# Reshaping a nanobody interface against an NTF2 family protein

The target is a bacterial protein of the nuclear transport factor 2 (NTF2) family. The site spans helices, strands and loops, mixing hydrophobic and charged side chains.

Target sequence: MNSQEGLEYIRGYFDDLFVKRNIDTLDDYLDKSYFDDDIGDPSVDHIQNSKEFLQNLFSCEPAINVEVLDAKVYDAVITAYLEWYKMNSNNRETIRKGVAIFVMNGKQIVKRHTFIYQSSEKVN

Starting binder, a 116-residue nanobody: EVQLQASGGGLVQAGGSLRLSCAASRSFNGGDLSGWYRQAPGKQRELVASIFDEIDTFYPDSVKGRFAISRDNAENTVYLQMNSLKPEDTAVYYCNTATNNYTQFWGQGTQVTVSS

Predicted starting complex, target first:
């Protein structure tokens, strides 16, 4: 997988989840051994945990979306630069920017880790 | 790793009120999603309130208008104000918060029992 193919793959992944709202597509993208480093607990079903959270997020913030700004591939690892945002009418509000690392086995994700390097500050 | 500690449960008569608290071991950030869930014996766990970015909230119809979620980032605490309680609200209540990647961290449950 080259970097252009990796970028298209990760864009497809986020499009299926955040544009089409097809949460069950996680069963196709995620390897059955999938491990999210941010969850950390190996006794938790990481696929089911991710599905439940997305269902709750979409109920609470239906305007939430993710843009894949860029991605690079080295060996079986996709490093993706992400921006989380929400739409308010015609205005885009950036929530977070981060870097997500996806460890691949063929066309499935086996491990993920995300580092947020920029968060919006809310003025009350 | 986030540690969460839920408290404030107890026994209350129908029509009464309770306030649940969920203290987090670290500060909340922009984009964090916090929630309260409940599970009664023999039932699936259900969401009762969510808050995104201290502002955007969601409530299912079963509790809308009676429950209010809030988040105090200075105290690292999420609250659930429960009013006009009904026996049907009897359950173990769990809080969670999700951070980067929308990965969830769960607190221990607190029992709420509403007598008729």
């Amino acid at each position: 997988m080259n970097s252009q193919e990796g970028l298209e793959y990760i864009r497809g992944y986020f499009d299926d989840l955040f544009v089409k709202r097809n949460i069950d597509t996680l069963d196709d993208y995620l390897d059955k051994s999938y491990f999210d480093d941010d969850i950390g607990d190996p006794s938790v079903d990481h696929i089911q945990n991710s599905k439940e959270f997305l269902q709750n997020l979409f109920s609470c913030e239906p305007a939430i979306n993710v843009e894949v700004l860029d991605a690079k591939v080295y060996d079986a690892v996709i490093t993706a630069y992400l921006e989380w945002y929400k739409m308010n009418s015609n205005n885009r509000e950036t929530i977070r920017k981060g870097v997500a690392i996806f460890v691949m086995n063929g066309k499935q994700i086996v491990k993920r880790h995300t580092f947020i390097y920029q968060s919006s500050e809310k003025v009350n | 790793e986030v540690q969460l500690q839920a408290s404030g449960g107890g026994l209350v008569q129908a029509g009464g009120s309770l306030r649940l608290s969920c203290a987090a071991s670290r500060s909340f950030n922009g984009g964090d999603l916090s929630g309260w869930y409940r599970q009664a014996p023999g039932k699936q766990r259900e969401l009762v309130a969510s808050i995104f970015d201290e502002i955007d909230t969601f409530y299912p119809d079963s509790v809308k208008g009676r429950f209010a979620i809030s988040r105090d980032n200075a105290e690292n605490t999420v609250y659930l104000q429960m009013n006009s309680l009904k026996p049907e609200d009897t359950a173990v209540y769990y809080c969670n918060t999700a951070t980067n990647n929308y990965t969830q961290f769960w607190g221990q449950g607190t029992q709420v029992t509403v007598s008729s």

All structures and binding outcomes here are computed, not measured. Numbering runs sequentially along each chain, without an antibody scheme. Each trial makes replacements in the template, the best binder so far.

## CDR1, CDR2 and their surroundings

How is Gly30Thr/Phe58Asn/Gln104Glu expected to compare with the starting template? The Gly30 backbone hydrogen-bonds to target Arg96, Phe58 lies against target Ser59 and Cys60, and Gln104 meets target Phe53. Predicted binding is greatly impaired. No reliable pose emerges to show which replacement is responsible.

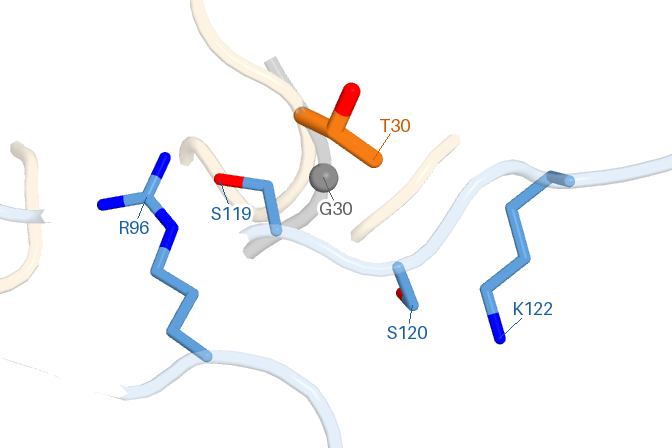
Gly30Thr laid onto the template's pose, with the old residue gray, the new one orange, and target Arg96, Ser119, Ser120 and Lys122 blue. In every panel, a dashed line is a polar contact in that particular model; the text goes by what most predictions agree on, which may be fewer bonds.

Does Asn29Gly/Gly30Thr/Leu33Phe strengthen, weaken or preserve binding? Asn29 grazes target Arg96, Gly30 bonds to it, and Leu33 rests on target Phe53, Asn56, Leu57 and Cys60. Binding weakens sharply, by this estimate. Without a dependable pose, the cause stays open.

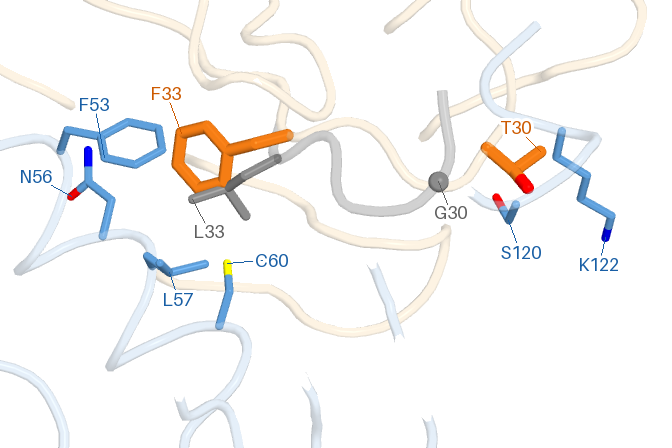
Leu33Phe and Gly30Thr with target Phe53, Asn56, Leu57, Cys60, Ser120 and Lys122.

Does binding get better or worse with Ser50Lys, where the CDR2 serine just reaches target Cys60? Much worse, the prediction says. The binder has no clear placement, perhaps because a long, charged side chain cannot fit here.

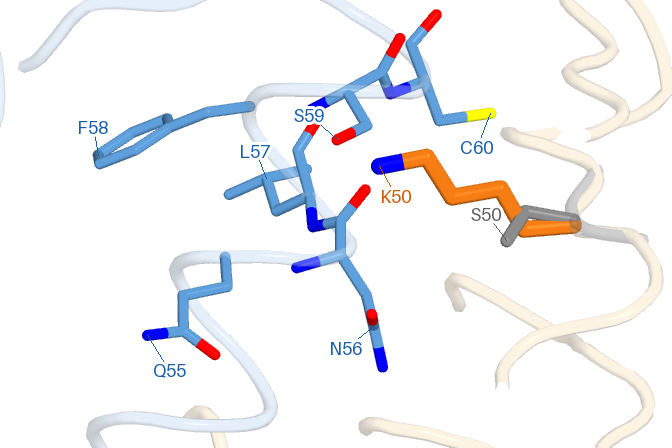
Ser50Lys laid onto the template's pose, with target Gln55 through Cys60.

What should we expect from Phe52Leu/Phe58Val/Ala98Phe? Phe52 contacts target Leu57, Glu61 and Ile95, Phe58 meets target Ser59 and Cys60, and Ala98 in CDR3 touches target Phe53. Modelled binding is severely impaired, with no trustworthy pose. Lost aromatic surface or crowding at position 98 could contribute.

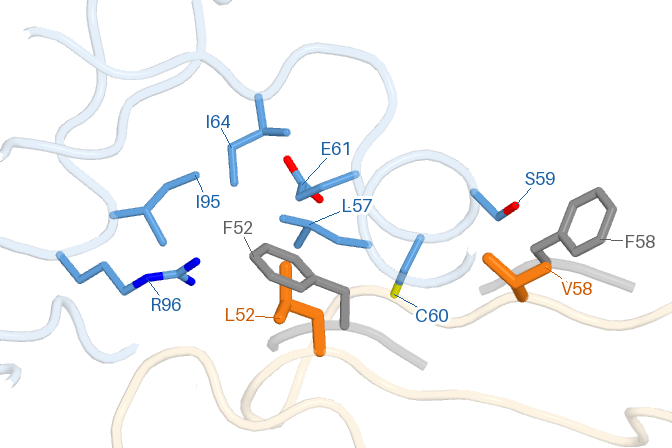
Phe52Leu and Phe58Val with target Leu57, Ser59, Cys60, Glu61 and Ile95.

Would Asp56Ser strengthen, weaken or preserve binding? This CDR2 aspartate forms a salt bridge with target Lys86 but sits near target Glu61, another negative charge. Binding strengthens, by this estimate, and the variant becomes the template.

Ser56 touches target Cys60 and hydrogen-bonds to Glu61. Elsewhere, the binder's Gly31 backbone gains a bond to target Arg96, while its Asp53 loses target Lys122 and its Asn100 loses target Ile116. Trading repulsion for a hydrogen bond probably outweighs the lost salt bridges.

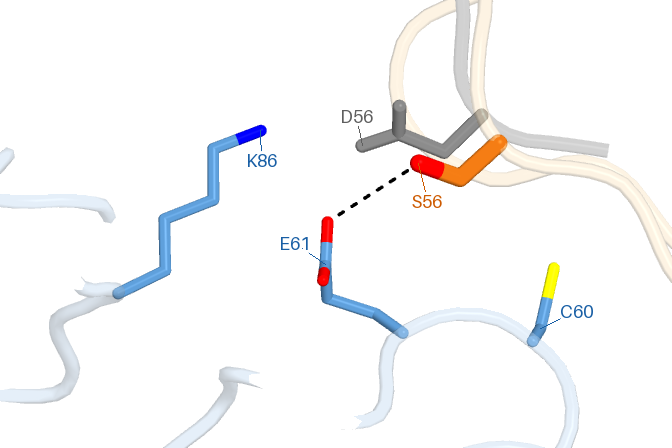
Asp56Ser with target Cys60, Glu61 and Lys86.

Is binding better or worse with Gly30Pro/Phe52Tyr/Glu54Gln? Gly30 now skims target Ile95, Arg96, Ser119 and Ser120, Phe52 sits against target Leu57, Glu61 and Ile95, and Glu54 grazes target Val123. Worse, according to the model.

Pro30 meets target Ser119 and Glu121, Tyr52 adds target Cys60 and Ile64, and Gln54 has no stable partner. Binder Gln104 also bonds to target Asn49. These contacts do not explain the decline.

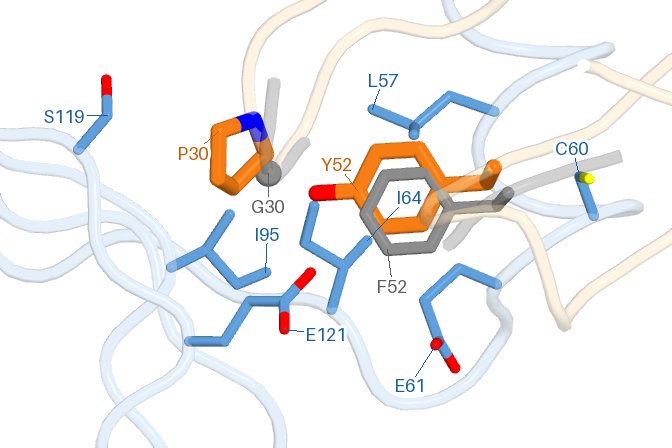
Phe52Tyr and Gly30Pro with target Leu57, Cys60, Glu61, Ile64, Ile95, Ser119 and Glu121.

How should Gly30Leu/Thr57Val compare with the template? Gly30 has those same faint contacts, and Thr57 brushes target Cys60. Predicted binding is greatly impaired.

Leu30 finds no lasting partner, and Val57 remains marginal. Binder Asp32 settles against target Arg96, but binder Gly31, Tyr37 and Asp53 lose their polar links to target Arg96, Asn56 and Lys86, respectively. CDR1 may need glycine's backbone freedom, though the two replacements cannot be separated.

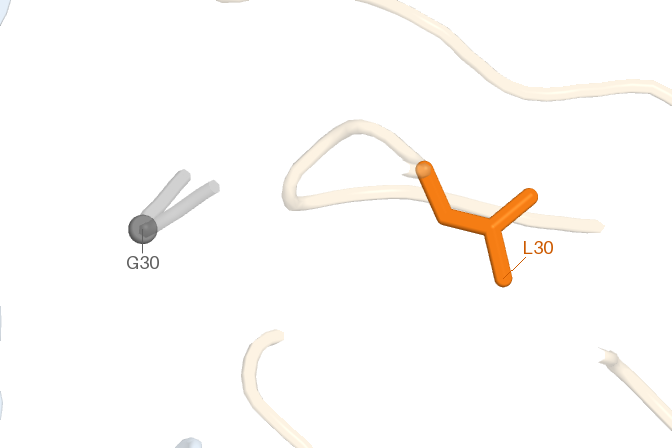
Gly30Leu, with the old binder laid onto the new pose and no target residue near enough to draw.

## CDR3 and the CDR2 edge

Does Tyr102Trp strengthen, weaken or preserve binding? This CDR3 tyrosine lies among target Ser50, Phe53, Leu54 and Arg112. Binding is preserved, by this estimate, and the template stays.

Trp102 keeps target Phe53 and Arg112, while binder Arg45 gains a salt bridge to target Glu52 and binder Gln104 bonds to target Asn49. The larger ring seems to offer no net advantage.

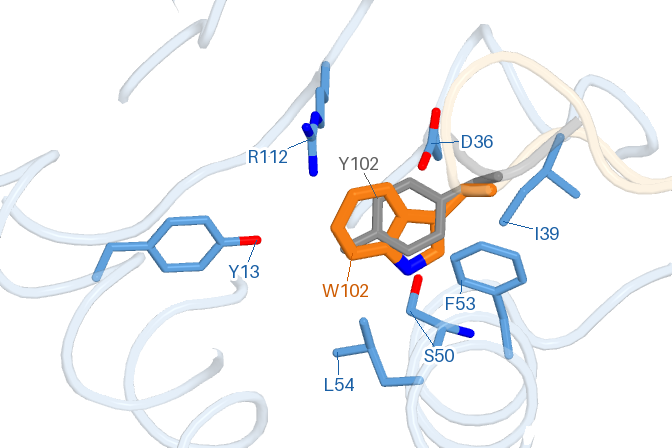
Tyr102Trp with target Ser50, Phe53, Leu54 and Arg112.

Does binding get better or worse with Ser50Gln, now that the binder's serine hydrogen-bonds to target Asn56? Far worse, the model suggests, with no reliable pose. Neutral glutamine fares like lysine, which points to size more than charge.

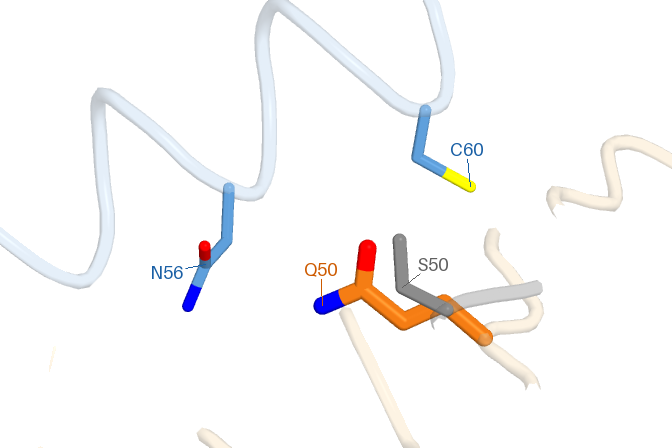
Ser50Gln with target Asn56 and Cys60.

What is expected of Gly30Pro/Ser50Thr/Glu54Pro? Gly30 skims the target around Arg96 and Ser119, Ser50 bonds to target Asn56, and Glu54 brushes target Val123. Computed binding is severely impaired, and no convincing pose appears. Prolines may distort the loops, or branched threonine may crowd position 50.

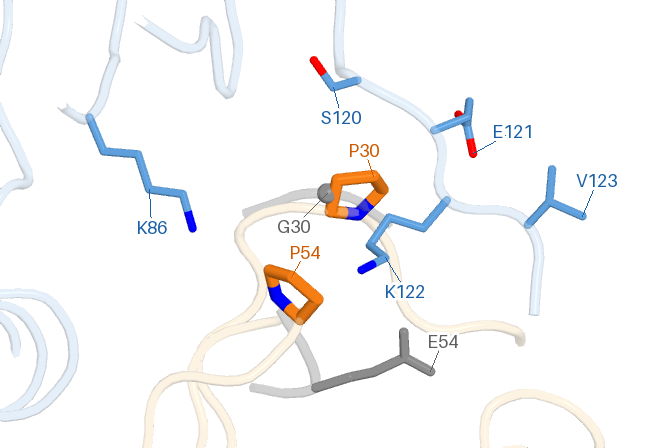
Gly30Pro and Glu54Pro with target Lys86 and Ser120 through Val123.

Will Thr103Asn strengthen, weaken or preserve binding? Thr103 in CDR3 leans on target Asp38 and hydrogen-bonds to its backbone. The estimate is that binding holds, so the template is unchanged. Asn103 keeps the contact without the bond, suggesting that the bond matters little.

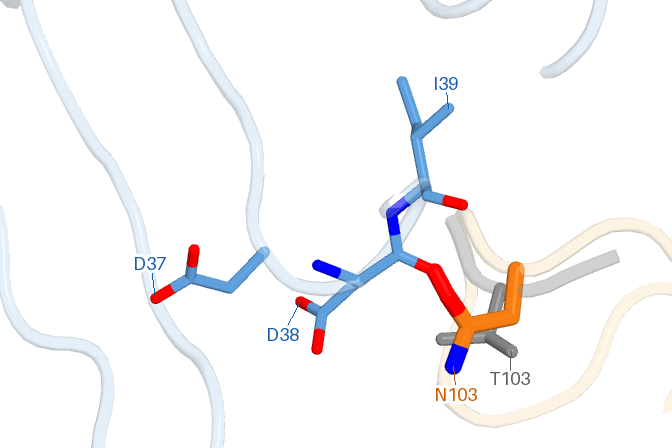
Thr103Asn with target Asp37, Asp38 and Ile39.

Is binding better or worse with Thr103His, at that same contact with target Asp38? Most likely neither, by prediction, and the template keeps threonine. His103 retains both contact and bond, while binder Asn100 reaches target Ile116 and binder Gln104 bonds to target Asn49. This position appears to accept varied polar side chains.

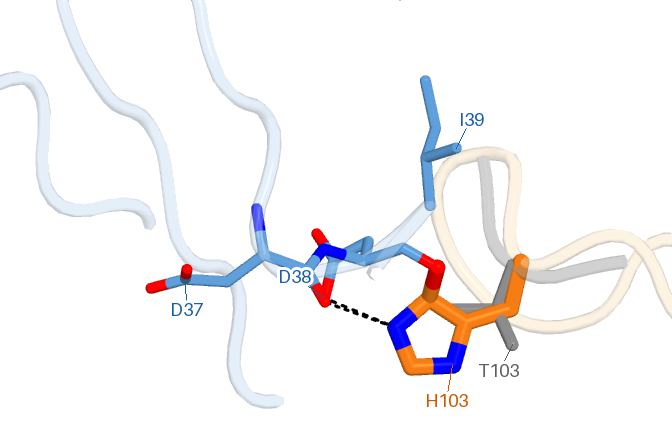
Thr103His with target Asp37, Asp38 and Ile39.

## The loops across the target's helices and strands

How is Ala98Gly/Asn100Ala expected to fare? In CDR3, Ala98 rests on target Phe53, and Asn100 grazes target Asp38, Arg96 and Ile116. Predicted binding is greatly improved, and both replacements join the template.

Gly98 hardly reaches target Phe53, but Ala100 nestles against target Trp84 and Ile116. Binder Asn101 gains hydrogen bonds to target Arg112, although binder Thr103 loses its bond to target Asp38 and binder Glu1 approaches that like charge. Smaller residues may let the loop seat a methyl group on hydrophobic strand residues, but neither replacement is tested alone.

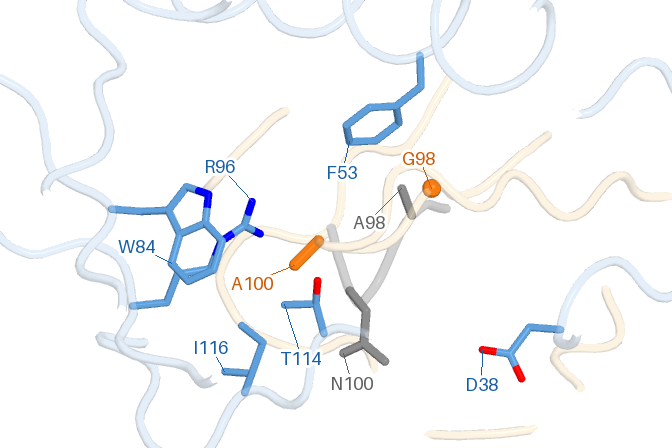
Asn100Ala and Ala98Gly with target Asp38, Phe53, Trp84, Arg96, Thr114 and Ile116.

Does Asp53Ile/Gln104Leu strengthen, weaken or preserve binding? Asp53 pairs with target Lys86 near the like-charged Glu61, while Gln104 hydrogen-bonds to target Asn49 and touches Phe53. Binding weakens greatly, by this estimate.

Ile53 only brushes target Ile95. Leu104 meets target Glu52 and Phe53, bonding to Asn49 through its own backbone. Binder Asn29 gains target Phe115 and Ile116, but binder Gly31 loses its bond to target Arg96 and binder Leu33 leaves target Cys60. Hydrophobic contact probably cannot repay the lost polar interactions.

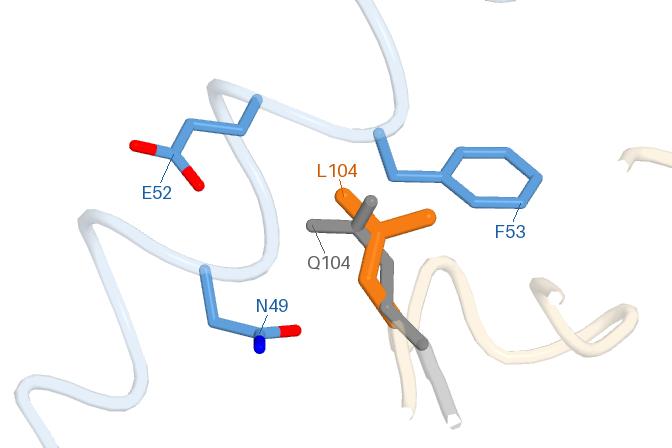
Gln104Leu with target Asn49, Glu52 and Phe53.

Does binding get better or worse with Phe58Asn/Tyr102Phe/Thr103Asn? Phe58 covers target Ser59 and Cys60. Tyr102 contacts target Phe18, Ser50, Phe53, Leu54 and Arg112, with a backbone bond to Asn49. Thr103 bonds to target Asp36 and touches Asp38. Better, the model predicts, and all three are carried forward.

The pose shifts. Asn58 hydrogen-bonds to target Glu61 and the Cys60 backbone, Phe102 adds target Phe14 and moves its backbone bond to target Ser50, and Asn103 holds target Asp36. Binder Val2 and Arg26 engage target Asp38, while binder Leu33 loses target Phe53 and binder Tyr37 its bond to target Asn56. A ring without a hydroxyl may suit the hydrophobic cluster, and an amide the polar edge, but the credit belongs to the set.

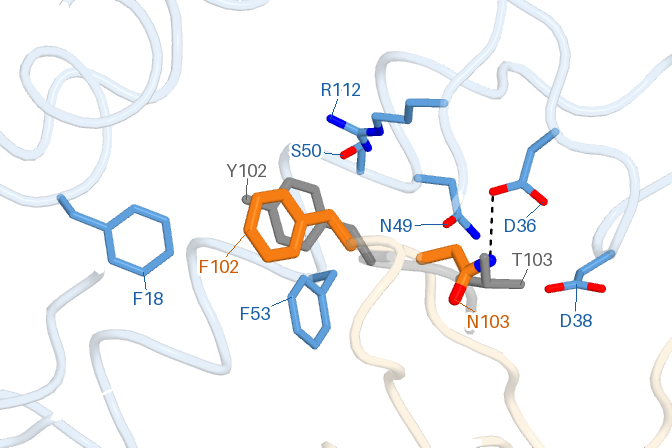
Tyr102Phe and Thr103Asn with target Phe18, Asp36, Asp38, Asn49, Ser50, Phe53 and Arg112.

What should Asn29Trp/Gln104Tyr/Phe105Tyr do to binding? Asn29 lies on target Phe115 and Ile116, Gln104 touches target Glu52 and Phe53 and bonds to Asn49 and Asn56, and Phe105 meets target Asp38 and Ile39. Modelled binding is greatly impaired.

Both tyrosines keep their predecessors' partners, but Trp29 has no steady contact. Despite other gains along CDR3, binder Val2 and Ala100 lose backbone bonds to target Asp38 and Thr114. The added bulk may unseat the loops.

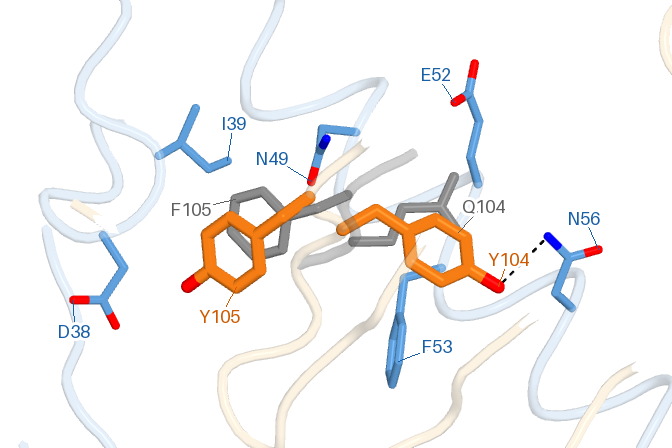
Gln104Tyr and Phe105Tyr with target Asp38, Ile39, Asn49, Glu52, Phe53 and Asn56.

Would Asn29Ile/Gly31Trp/Phe52Tyr strengthen, weaken or preserve binding? Asn29 contacts target Phe115 and Ile116, Gly31 skims target Arg96, and Phe52 sits among target Leu57, Glu61, Ile64, Ile95 and Arg96. Binding weakens sharply, by this estimate.

Ile29 and Trp31 merely graze target Ser119 and Arg96, respectively, while Tyr52 hydrogen-bonds to that arginine. Some earlier contacts return, but binder Val2 and Arg26 lose their links to target Asp38, and binder Ile55 leaves target Ile95. Bulky hydrophobic residues may displace CDR1, though the tyrosine could also contribute.

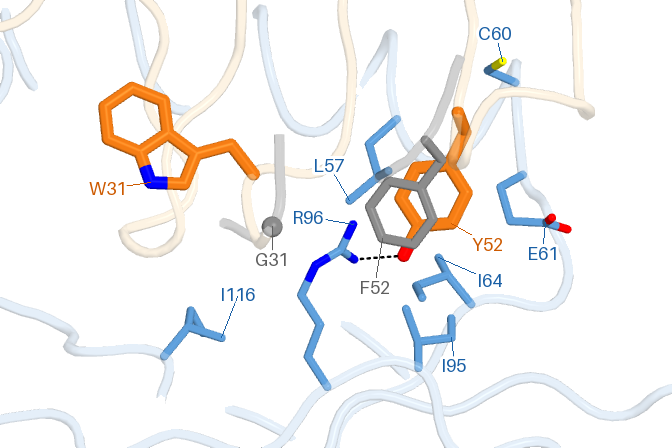
Phe52Tyr and Gly31Trp with target Leu57, Glu61, Ile64, Ile95, Arg96 and Ile116.

## The whole interface

The best design carries Asp56Ser/Phe58Asn/Ala98Gly/Asn100Ala/Tyr102Phe/Thr103Asn. It is predicted to bind far better than the start, with a confidently modelled interface.

Its sequence: EVQLQASGGGLVQAGGSLRLSCAASRSFNGGDLSGWYRQAPGKQRELVASIFDEISTNYPDSVKGRFAISRDNAENTVYLQMNSLKPEDTAVYYCNTGTANFNQFWGQGTQVTVSS

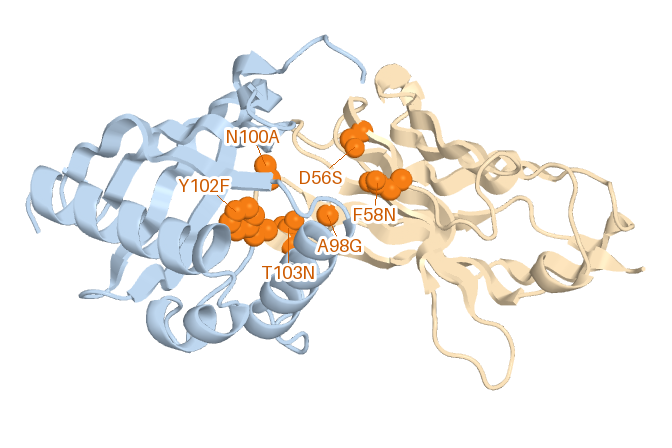
The final complex, with the target pale blue, the binder pale orange and side chains that differ from the start as orange spheres.

The predictions favor a hydrophobic center: binder Phe102 among target Phe14, Phe18, Phe53 and Leu54, binder Phe52 against target Leu57, Ile64 and Ile95, and binder Leu33 on the helix around target Leu57. They also favor small residues together at binder positions 98 and 100, beside target Phe53 and Ile116.

Around that center, they favor neutral hydrogen-bonding side chains at binder positions 56 and 58, facing target Glu61. Binder Gln104 holds target Asn49 and Asn56, binder Val2, Arg26 and Phe105 surround target Asp38, and position 103 tolerates several polar residues.

They argue against an acid at binder position 56 and a long side chain at 50. Replacing binder Asn29, Gly30, Phe52 or Gln104 also looks risky, although that evidence comes only from combined replacements.